# Side-chain preferences of an antibody Fv against an Actinomycetes glyoxalase

A methionine projects from a strand of this Actinomycetes glyoxalase into a largely aromatic cluster formed by the heavy and light chains of an antibody Fv. All structures and outcomes described here come from prediction, and none from experiment.

Target sequence: MITAINTATAWVLDQDSAKKFFTDTLGLEVRADITMGPGMRWLTVGAPNQPDTQLTLMVPGPPSLDPESAEQLTTLIAKGVLIGCTFTVTDCHTTYKELTTRGVTFLHEPQPRPWGLSATFRDDSGSWYEILQPTR

Starting Fv: VH: QVQLVQSGAEVKKPGASVKVSCKAFGYIFTSSYIHWVRQAPGQGLEWVGWIWALSGDTNYAQKFQGRVTMTRDTSISTAYMELSRLRSDDTAVYYCARHIWGEFRFDIWGQGTMVTVSS VL: DIQMTQSPSSVSASVGDRVTIACRASESIFKSVNWYQQRPGKAPQLLIYAASSLHSGVPSRFSGSGSGTDFTLTINSLQPEDFATYYCQQLNWVPFTFGGGTKLEIK

Folding the sequences together gives this model.
């Protein structure tokens, strides 16, 4: 049976830009950054307190996608319509303020939800992500 | 039991070719890259290249480009490395090593194949 | 190509000693370093991956550390079976180059 989520995909437009955003700006750590050949880069990041789970920062392309599908997905990412994942934070207001100071574009200030305090932001590729301070 | 089993020792003359096999057991062969690494007598390890078992795509160190060909046969879970126009400085033990997709390590190695190139 | 400079090239030590082996990359490779042990006449065996992660079945007396360009393998309380040659390897960018090796000999 499945025991954990090991790796999830975050589609990005440029791996160098995404590496800086997800690590320098968001505070995730690089877990792997390996180039197997031209255009074949395996780049993963993860939360310091969650060592067994990571995001792979992937550009649309082979081998995961054929050329037509890769172009279509790239277009959708660039339009800013994709939704990524939700990051848990200890304090949504403090995190919102710090990330805003670092230049992150938020859709709104932290807003209460039944499941916690939430704020939505764009990554460097234009995709939407959420920070969530869960209810107790 | 996961293992890689390589073909036996070879003695070749300069100018000849050699083809070394690496048979995988106990795991899904097409989930892995097979890397080839050589070690001349008394020397360190030298990376030769990789083959992606699923697609057959390859990447070779520039030093071997044009002389090495890596192939595989997925029906028998076997990778091959062929080195042509052999020279005496190609004398080495040739290892295959497993690299599972998404894992960043050579976690299982074959036993090595001694290739001796002499006049 | 990324060069991996490993030092010392050899070290003599006694059972029970603590030994540290260094590896330096010619450019920043974050934590993309693996360490291998090779006994005479045998294939290399993985010890450490991603600079500090211990491979399954490897004794806890082995540890790795470092990030960027400078990396170390530490062996605490040497055992007789630890006398071997040790290699670092970068996995940041092809070709995946190895350090020159460190031969650990019994004093």
């Amino acid at each position: 049976m499945i025991t954990a989520i090991n790796t999830a995909t975050a589609w990005v437009l440029d791996q160098d830009s995404a590496k800086k955003f997800f690590t320098d700006t968001l505070g995730l750590e690089v877990r792997a950054d390996i180039t197997m050949g031209p255009g074949m880069r395996w780049l993963t990041v993860g939360a310091p307190n969650q060592p067994d789970t990571q995001l792979t920062l992937m550009v649309p392309g082979p081998p995961s996608l054929d050329p037509e599908s890769a172009e279509q997905l790239t277009t959708l990412i660039a339009k800013g319509v994709l939704i990524g994942c939700t990051f848990t934070v200890t304090d949504c207001h403090t995190t919102y303020k710090e990330l805003t100071t670092r230049g992150v574009t938020f859709l709104h200030e932290p807003q209460p939800r039944p499941w916690g305090l939430s704020a939505t932001f764009r990554d460097d590729s234009g995709s939407w992500y959420e920070i969530l301070q869960p209810t107790r | 039991q996961v293992q890689l089993v390589q073909s036996g020792a070879e003695v070749k003359k300069p100018g000849a070719s050699v083809k070394v096999s690496c048979k995988a057991f106990g795991y899904i062969f097409t989930s892995s890259y097979i890397h080839w690494v050589r070690q001349a007598p008394g020397q360190g390890l030298e990376w030769v290249g990789w083959i992606w078992a699923l697609s057959g795509d390859t990447n070779y160190a520039q030093k071997f480009q044009g002389r090495v060909t890596m192939t595989r046969d997925t029906s028998i879970s076997t990778a091959y490395m062929e080195l042509s126009r052999l020279r005496s400085d190609d004398t080495a033990v040739y290892y295959c090593a497993r690299h599972i997709w998404g894992e960043f390590r050579f976690d299982i190695w074959g036993q090595g194949t001694m290739v001796t190139v002499s006049s | 190509d990324i060069q991996m400079t490993q030092s010392p090239s050899s070290v003599s030590a006694s059972v029970g000693d603590r030994v540290t082996i260094a590896c330096r990359a010619s450019e920043s490779i974050f934590k993309s370093v693996n360490w291998y042990q090779q006994r005479p006449g045998k294939a290399p065996q993985l010890l450490i991956y991603a600079a500090s992660s211990l491979h399954s079945g490897v004794p806890s007396r082995f540890s790795g550390s470092g990030s960027g360009t400078d990396f170390t393998l530490t062996i605490n309380s040497l055992q007789p079976e630890d006398f071997a040659t040790y290699y670092c390897q970068q996995l940041n960018w092809v070709p995946f180059t190895f350090g020159g090796g460190t031969k650990l000999e019994i004093k």

Numbering is sequential along each chain. The methionine, target Met36, initially lies against heavy Tyr33, Trp50 and His99 and light Val94 and Phe96. Beside it, target Thr35 forms backbone hydrogen bonds with light Asn92 and Val94. Each variant is compared with the parent sequence, the best design up to that point.

## The methionine pocket and the light-chain rim

Heavy Y33F, in CDR-H1, is predicted to boost binding and enters the parent sequence. Either ring rests on target Met36, while heavy Trp101 gains contact with target Pro63. Removing the hydroxyl may suit these nonpolar surroundings.

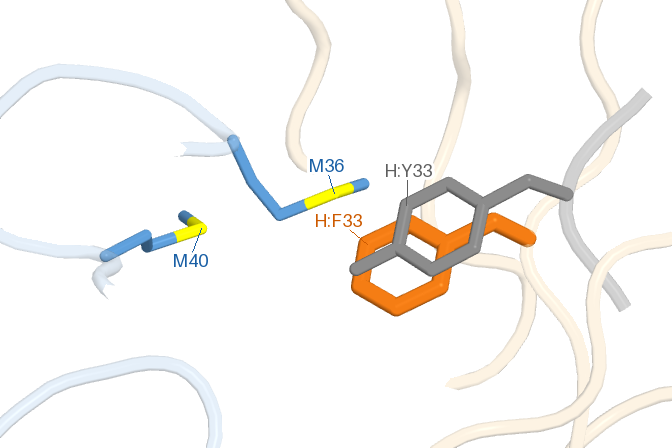
Heavy Y33F beside target Met36 and Met40, with the old side chain gray, the new one orange and target residues blue. Only one of the repeated predictions is pictured each time, with dashes for its possible hydrogen bonds; the text goes by what most predictions agree on, which may be fewer bonds.

Light F30Y/L91V/W93K comes out far ahead in the prediction, and all three edits are kept. In CDR-L1, Tyr30 retains contact with target Val30, exchanges target Arg31 for Asp33, and hydrogen-bonds to target Lys19, as a phenylalanine side chain cannot. In CDR-L3, position 91 still only grazes target Ile34, and Lys93 gives up most of the tryptophan's contact with target Thr35. The new hydrogen bond plausibly helps, although no edit is isolated.

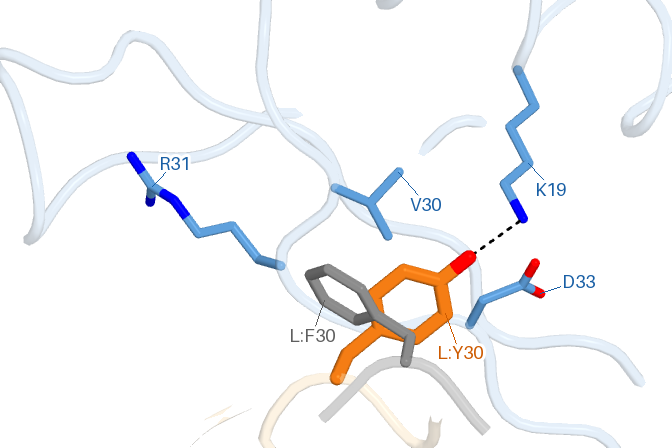
Light F30Y with target Lys19, Val30, Arg31 and Asp33.

## The strand edge and CDR-H3

With light S32D/V94Y, the modelled interface deteriorates sharply. In the parent sequence, light Ser32 skims target Ala32 and Ile34, while light Val94 pairs with the target Thr35 backbone and touches Met36. The variant cannot be placed reliably, so an unwelcome charge or crowding by tyrosine remains conjecture.

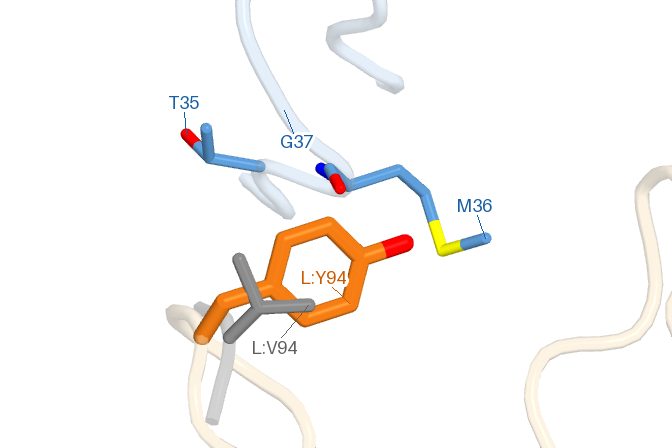
Light V94Y laid onto the parent's pose, with target Thr35, Met36 and Gly37.

Heavy W50D/G102V with light V94T is predicted to be strongly deleterious. In CDR-H2, Trp50 covers target Met36 and Met40 and hydrogen-bonds to the Met36 backbone, whereas aspartate scarcely reaches Met36. Light Thr94 keeps its packing but loses the backbone bond to target Thr35, and heavy Val102 meets target Trp42 as heavy Trp101 leaves it. Weaker anchoring along the strand is a likely cause.

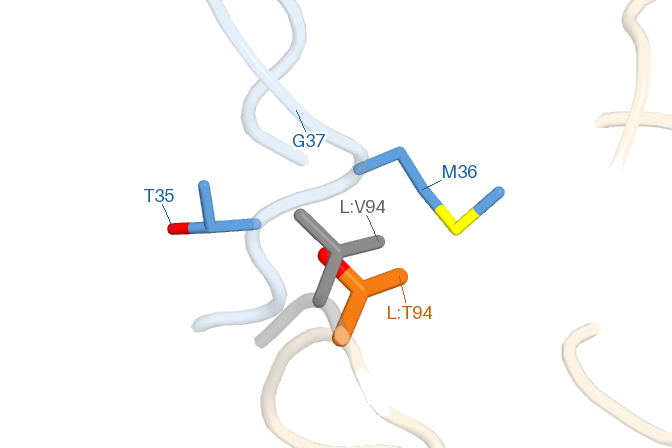
Light V94T beside target Thr35, Met36 and Gly37.

Heavy W101G, in CDR-H3, is predicted to be neutral, and the parent sequence keeps its tryptophan. The indole lies against target Trp42 and Pro63, whereas glycine makes no persistent contact. That packing apparently contributes little on balance, despite the size of the side chain.

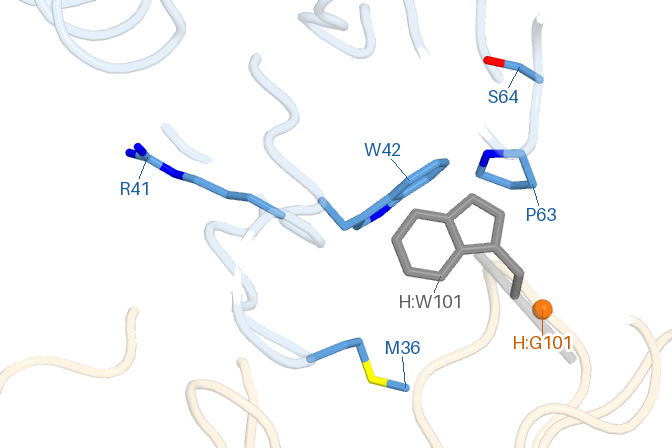
Heavy W101G with target Met36, Arg41, Trp42, Pro63 and Ser64.

Heavy F33P/W101Q with light V94P falls far behind in the prediction. Heavy Phe33 and light Val94 both flank target Met36 in the parent, but the variant yields no dependable pose. Proline lacks an amide hydrogen and could disrupt the pairing with target Thr35. Since heavy position 101 tolerates glycine, the prolines are the likelier culprits.

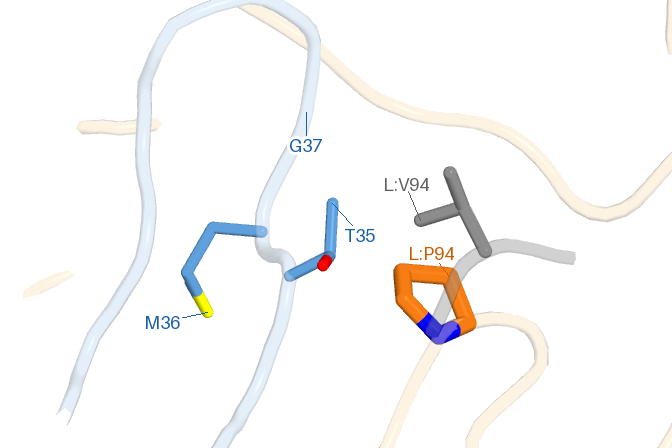
Light V94P near target Thr35, Met36 and Gly37.

## The pocket lining and the adjoining light-chain loops

Heavy F33L/H99Y is predicted to diminish binding greatly. Heavy Leu33 only brushes target Met36 and Met40, which phenylalanine covers, while Tyr99 in CDR-H3 preserves the histidine's Met36 contact. Heavy Phe104 trades target Met36 for Ala32, and heavy Trp101 gains target Met36 and Arg41. The pocket seems to rearrange into a poorer fit.

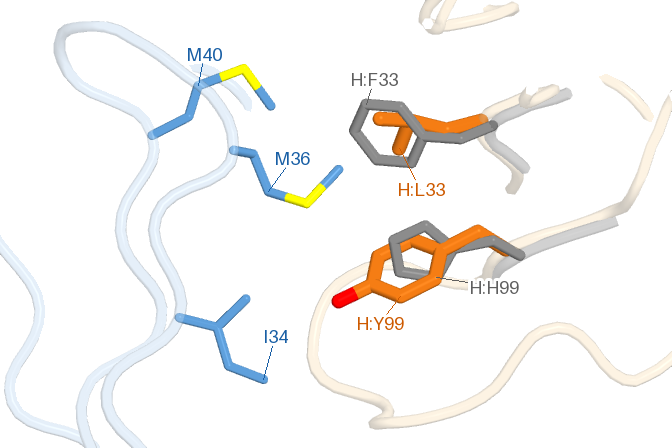
Heavy F33L/H99Y around target Ile34, Met36 and Met40.

The modelled interface improves with heavy H99M plus light K93R, and both join the parent sequence. Heavy Met99 contacts target Met36 as histidine does, light Arg93 stays at the margin of target Thr35, and heavy Trp101 gains target Met36 and Arg41. A flexible, nonpolar thioether may fit the target methionine better than a polar imidazole, though the edits are not tested separately.

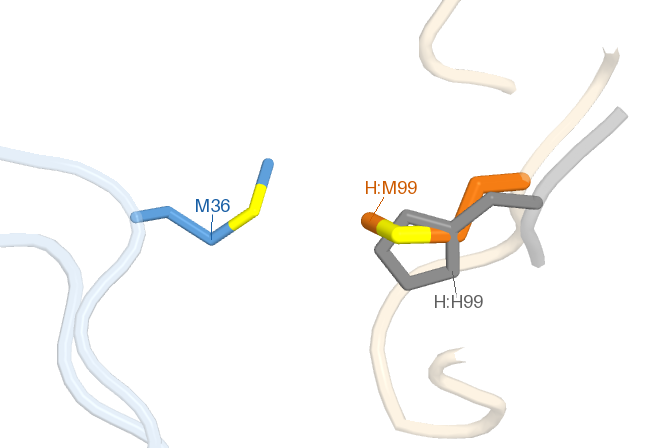
Heavy H99M beside target Met36.

Heavy F33L/F104R with light N92Y is predicted to be severely damaging. In the parent, heavy Phe33 meets target Met36, Met40 and Pro63, heavy Phe104 spans target Ile34, Met36 and Trp42, and light Asn92 pairs with target Thr35. The variant's placement is uncertain, but removing both rings and bringing a charge to a hydrophobic patch could explain the decline.

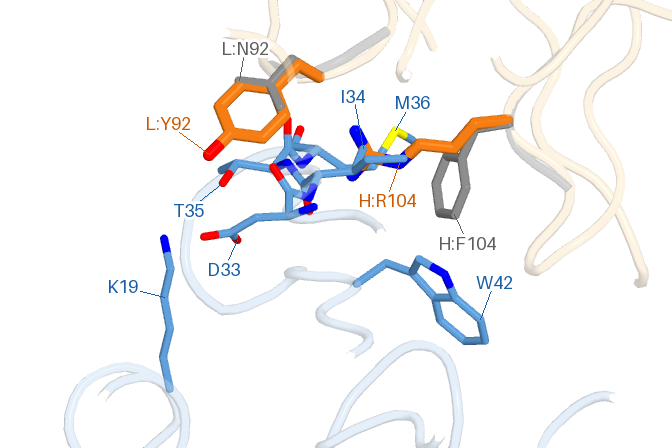
Heavy F104R and light N92Y laid onto the parent's pose, with target Lys19, Asp33, Ile34, Thr35, Met36 and Trp42.

Light Y30M/N92K comes out about level in the prediction and is not adopted. Light Met30 lies against target Val30 and Arg31 without the bond to Lys19, and light Ser32 loses target Ile34. Light Lys92 keeps the backbone pairing with target Thr35 and adds a hydrogen bond to the target Asp33 backbone, so gains and losses may cancel.

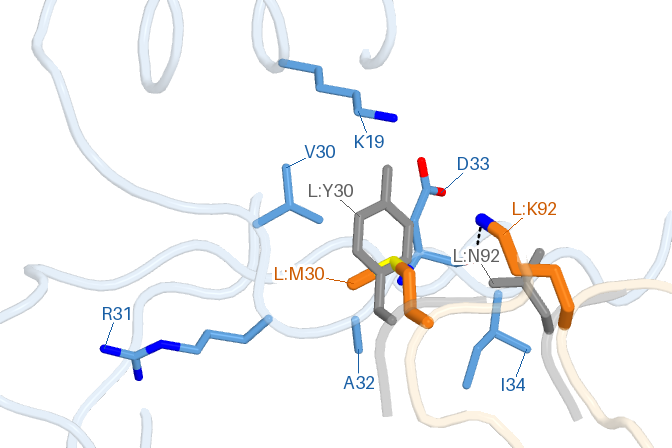
Light Y30M/N92K with target Lys19 and Val30 through Ile34.

## The aromatic walls around target Met36 and Trp42

Heavy W50R/G102R/F104P makes the modelled interface deteriorate steeply. Heavy Arg50 retains the bond to the target Met36 backbone but loses Met40. Heavy Pro104 reaches only target Ile34, although heavy Arg102 now leans on target Trp42. Heavy Trp52 and Trp101 also lose target Pro63. The preserved hydrogen bond apparently cannot compensate for thinner hydrophobic cover.

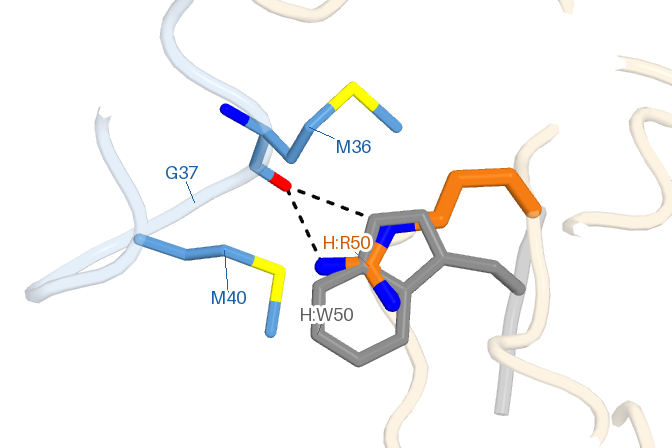
Heavy W50R with target Met36, Gly37 and Met40.

Heavy G102V with light F96W is predicted to be deleterious. Valine extends glycine's marginal contact with target Trp42, either ring at light position 96 meets target Met36, and heavy Trp101 loses target Arg41. These contacts do not readily explain the result, though added bulk may strain the loops.

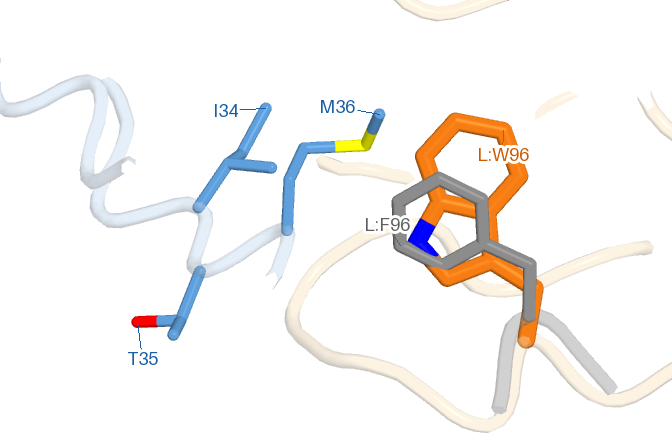
Light F96W beside target Ile34, Thr35 and Met36.

On its own, heavy W50V is predicted to diminish binding. Valine still touches target Met36 but loses both the backbone hydrogen bond and target Met40, while heavy Trp52 picks up target Pro62. The indole probably matters for both its reach and its NH donor.

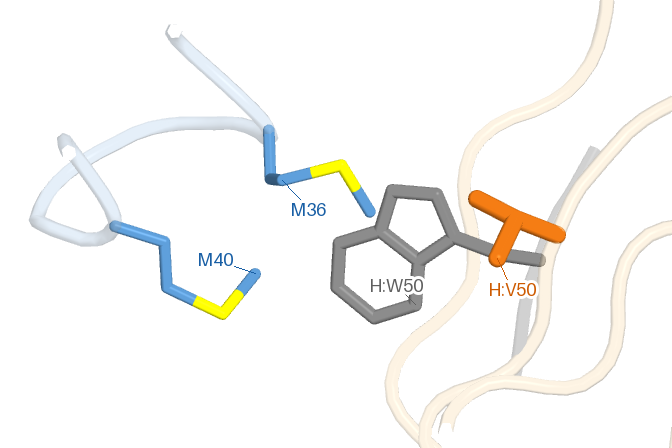
Heavy W50V with target Met36 and Met40.

Heavy F104M with light Y30N/R93S comes out far behind in the prediction. Heavy Met104 keeps target Ile34 and Met36 but loses Trp42, and light Asn30 has no lasting contact. Light Ser93 settles against target Thr35, while heavy Trp101 withdraws from target Met36, Met40 and Arg41. Losing aromatic contacts on both chains may be cumulative.

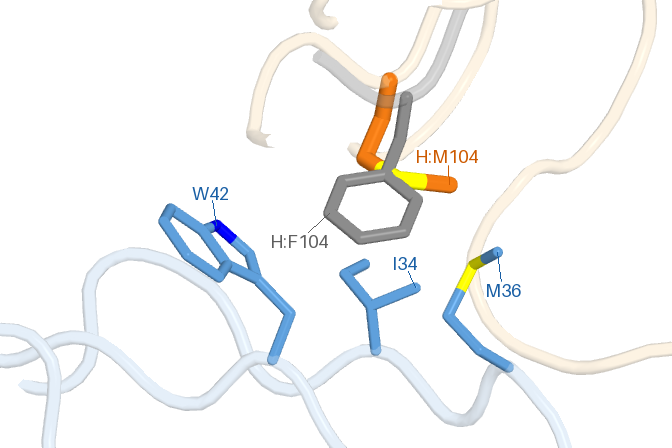
Heavy F104M beside target Ile34, Met36 and Trp42.

Heavy F104W alone is predicted to be damaging. The larger ring still spans target Ile34, Met36 and Trp42, but heavy Trp101 loses target Met36, Arg41 and Pro63. Because Trp101 is dispensable in an earlier parent, these losses may signal a displaced CDR-H3 more than they cause the decline.

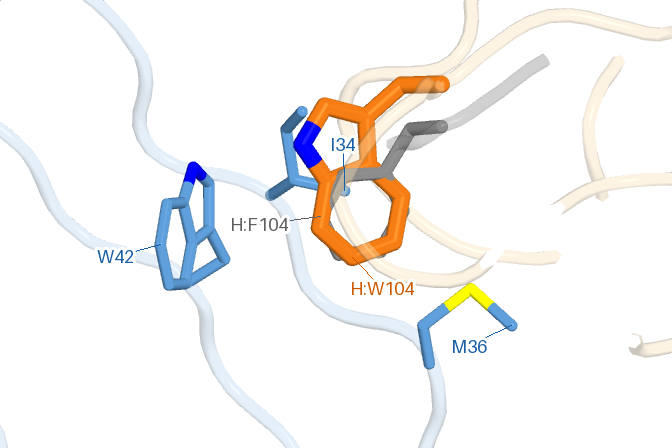
Heavy F104W with target Ile34, Met36 and Trp42.

With heavy F33L/W50F, the modelled interface deteriorates. Heavy Leu33 hardly reaches target Met36 and Met40, while heavy Phe50 contacts both but cannot donate the hydrogen bond. Heavy Asn59 bonds to the target Met36 backbone instead, heavy Trp101 loses target Pro63, and light Ser32 loses target Ile34. The substitute bond seems insufficient to offset looser packing.

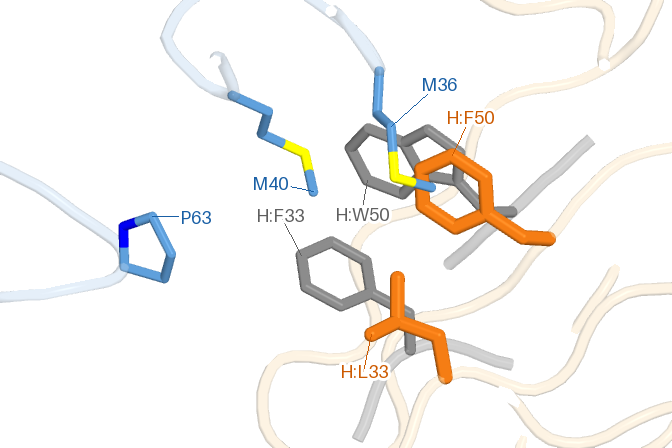
Heavy F33L/W50F around target Met36, Met40 and Pro63.

## The interface as a whole

The best design carries heavy Y33F/H99M and light F30Y/L91V/W93R. It comes out far ahead of the start in the prediction, with a confidently modelled interface.

Final Fv: VH: QVQLVQSGAEVKKPGASVKVSCKAFGYIFTSSFIHWVRQAPGQGLEWVGWIWALSGDTNYAQKFQGRVTMTRDTSISTAYMELSRLRSDDTAVYYCARMIWGEFRFDIWGQGTMVTVSS VL: DIQMTQSPSSVSASVGDRVTIACRASESIYKSVNWYQQRPGKAPQLLIYAASSLHSGVPSRFSGSGSGTDFTLTINSLQPEDFATYYCQQVNRVPFTFGGGTKLEIK

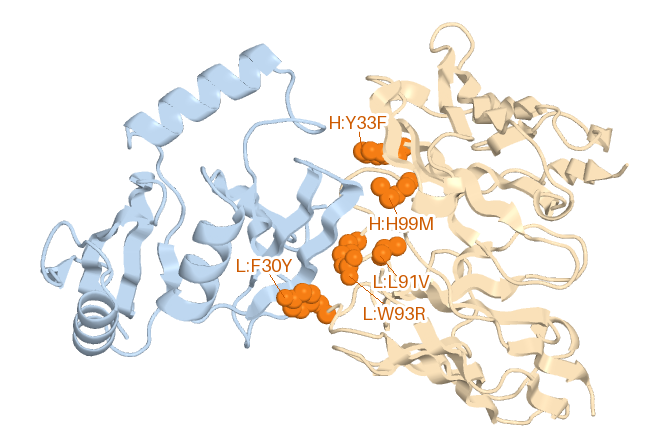
The whole final complex, with the target pale blue, the binder pale orange and side chains that differ from the start as orange spheres.

The predictions favor a close, nonpolar enclosure of target Met36, built from heavy Phe33, Trp50, Met99 and Phe104 and light Val94 and Phe96. Single edits give the firmest evidence, all on the heavy chain: phenylalanine over tyrosine at 33, a hydrogen-bonding tryptophan over valine at 50, and phenylalanine over tryptophan at 104, facing target Ile34 and Trp42.

Along the strand, the favored designs keep light positions 92 and 94 paired with the target Thr35 backbone. Light Tyr30 appears to suit the rim at target Lys19 and Val30, although methionine there is tolerated alongside light Lys92, and heavy position 101 need not be large. Charged or smaller replacements for the pocket's aromatic walls, prolines in the contacting loops, substitutions of light Val94 and bulk at heavy Gly102 all accompany poorer predictions and are best avoided, though most of that evidence comes from combined edits.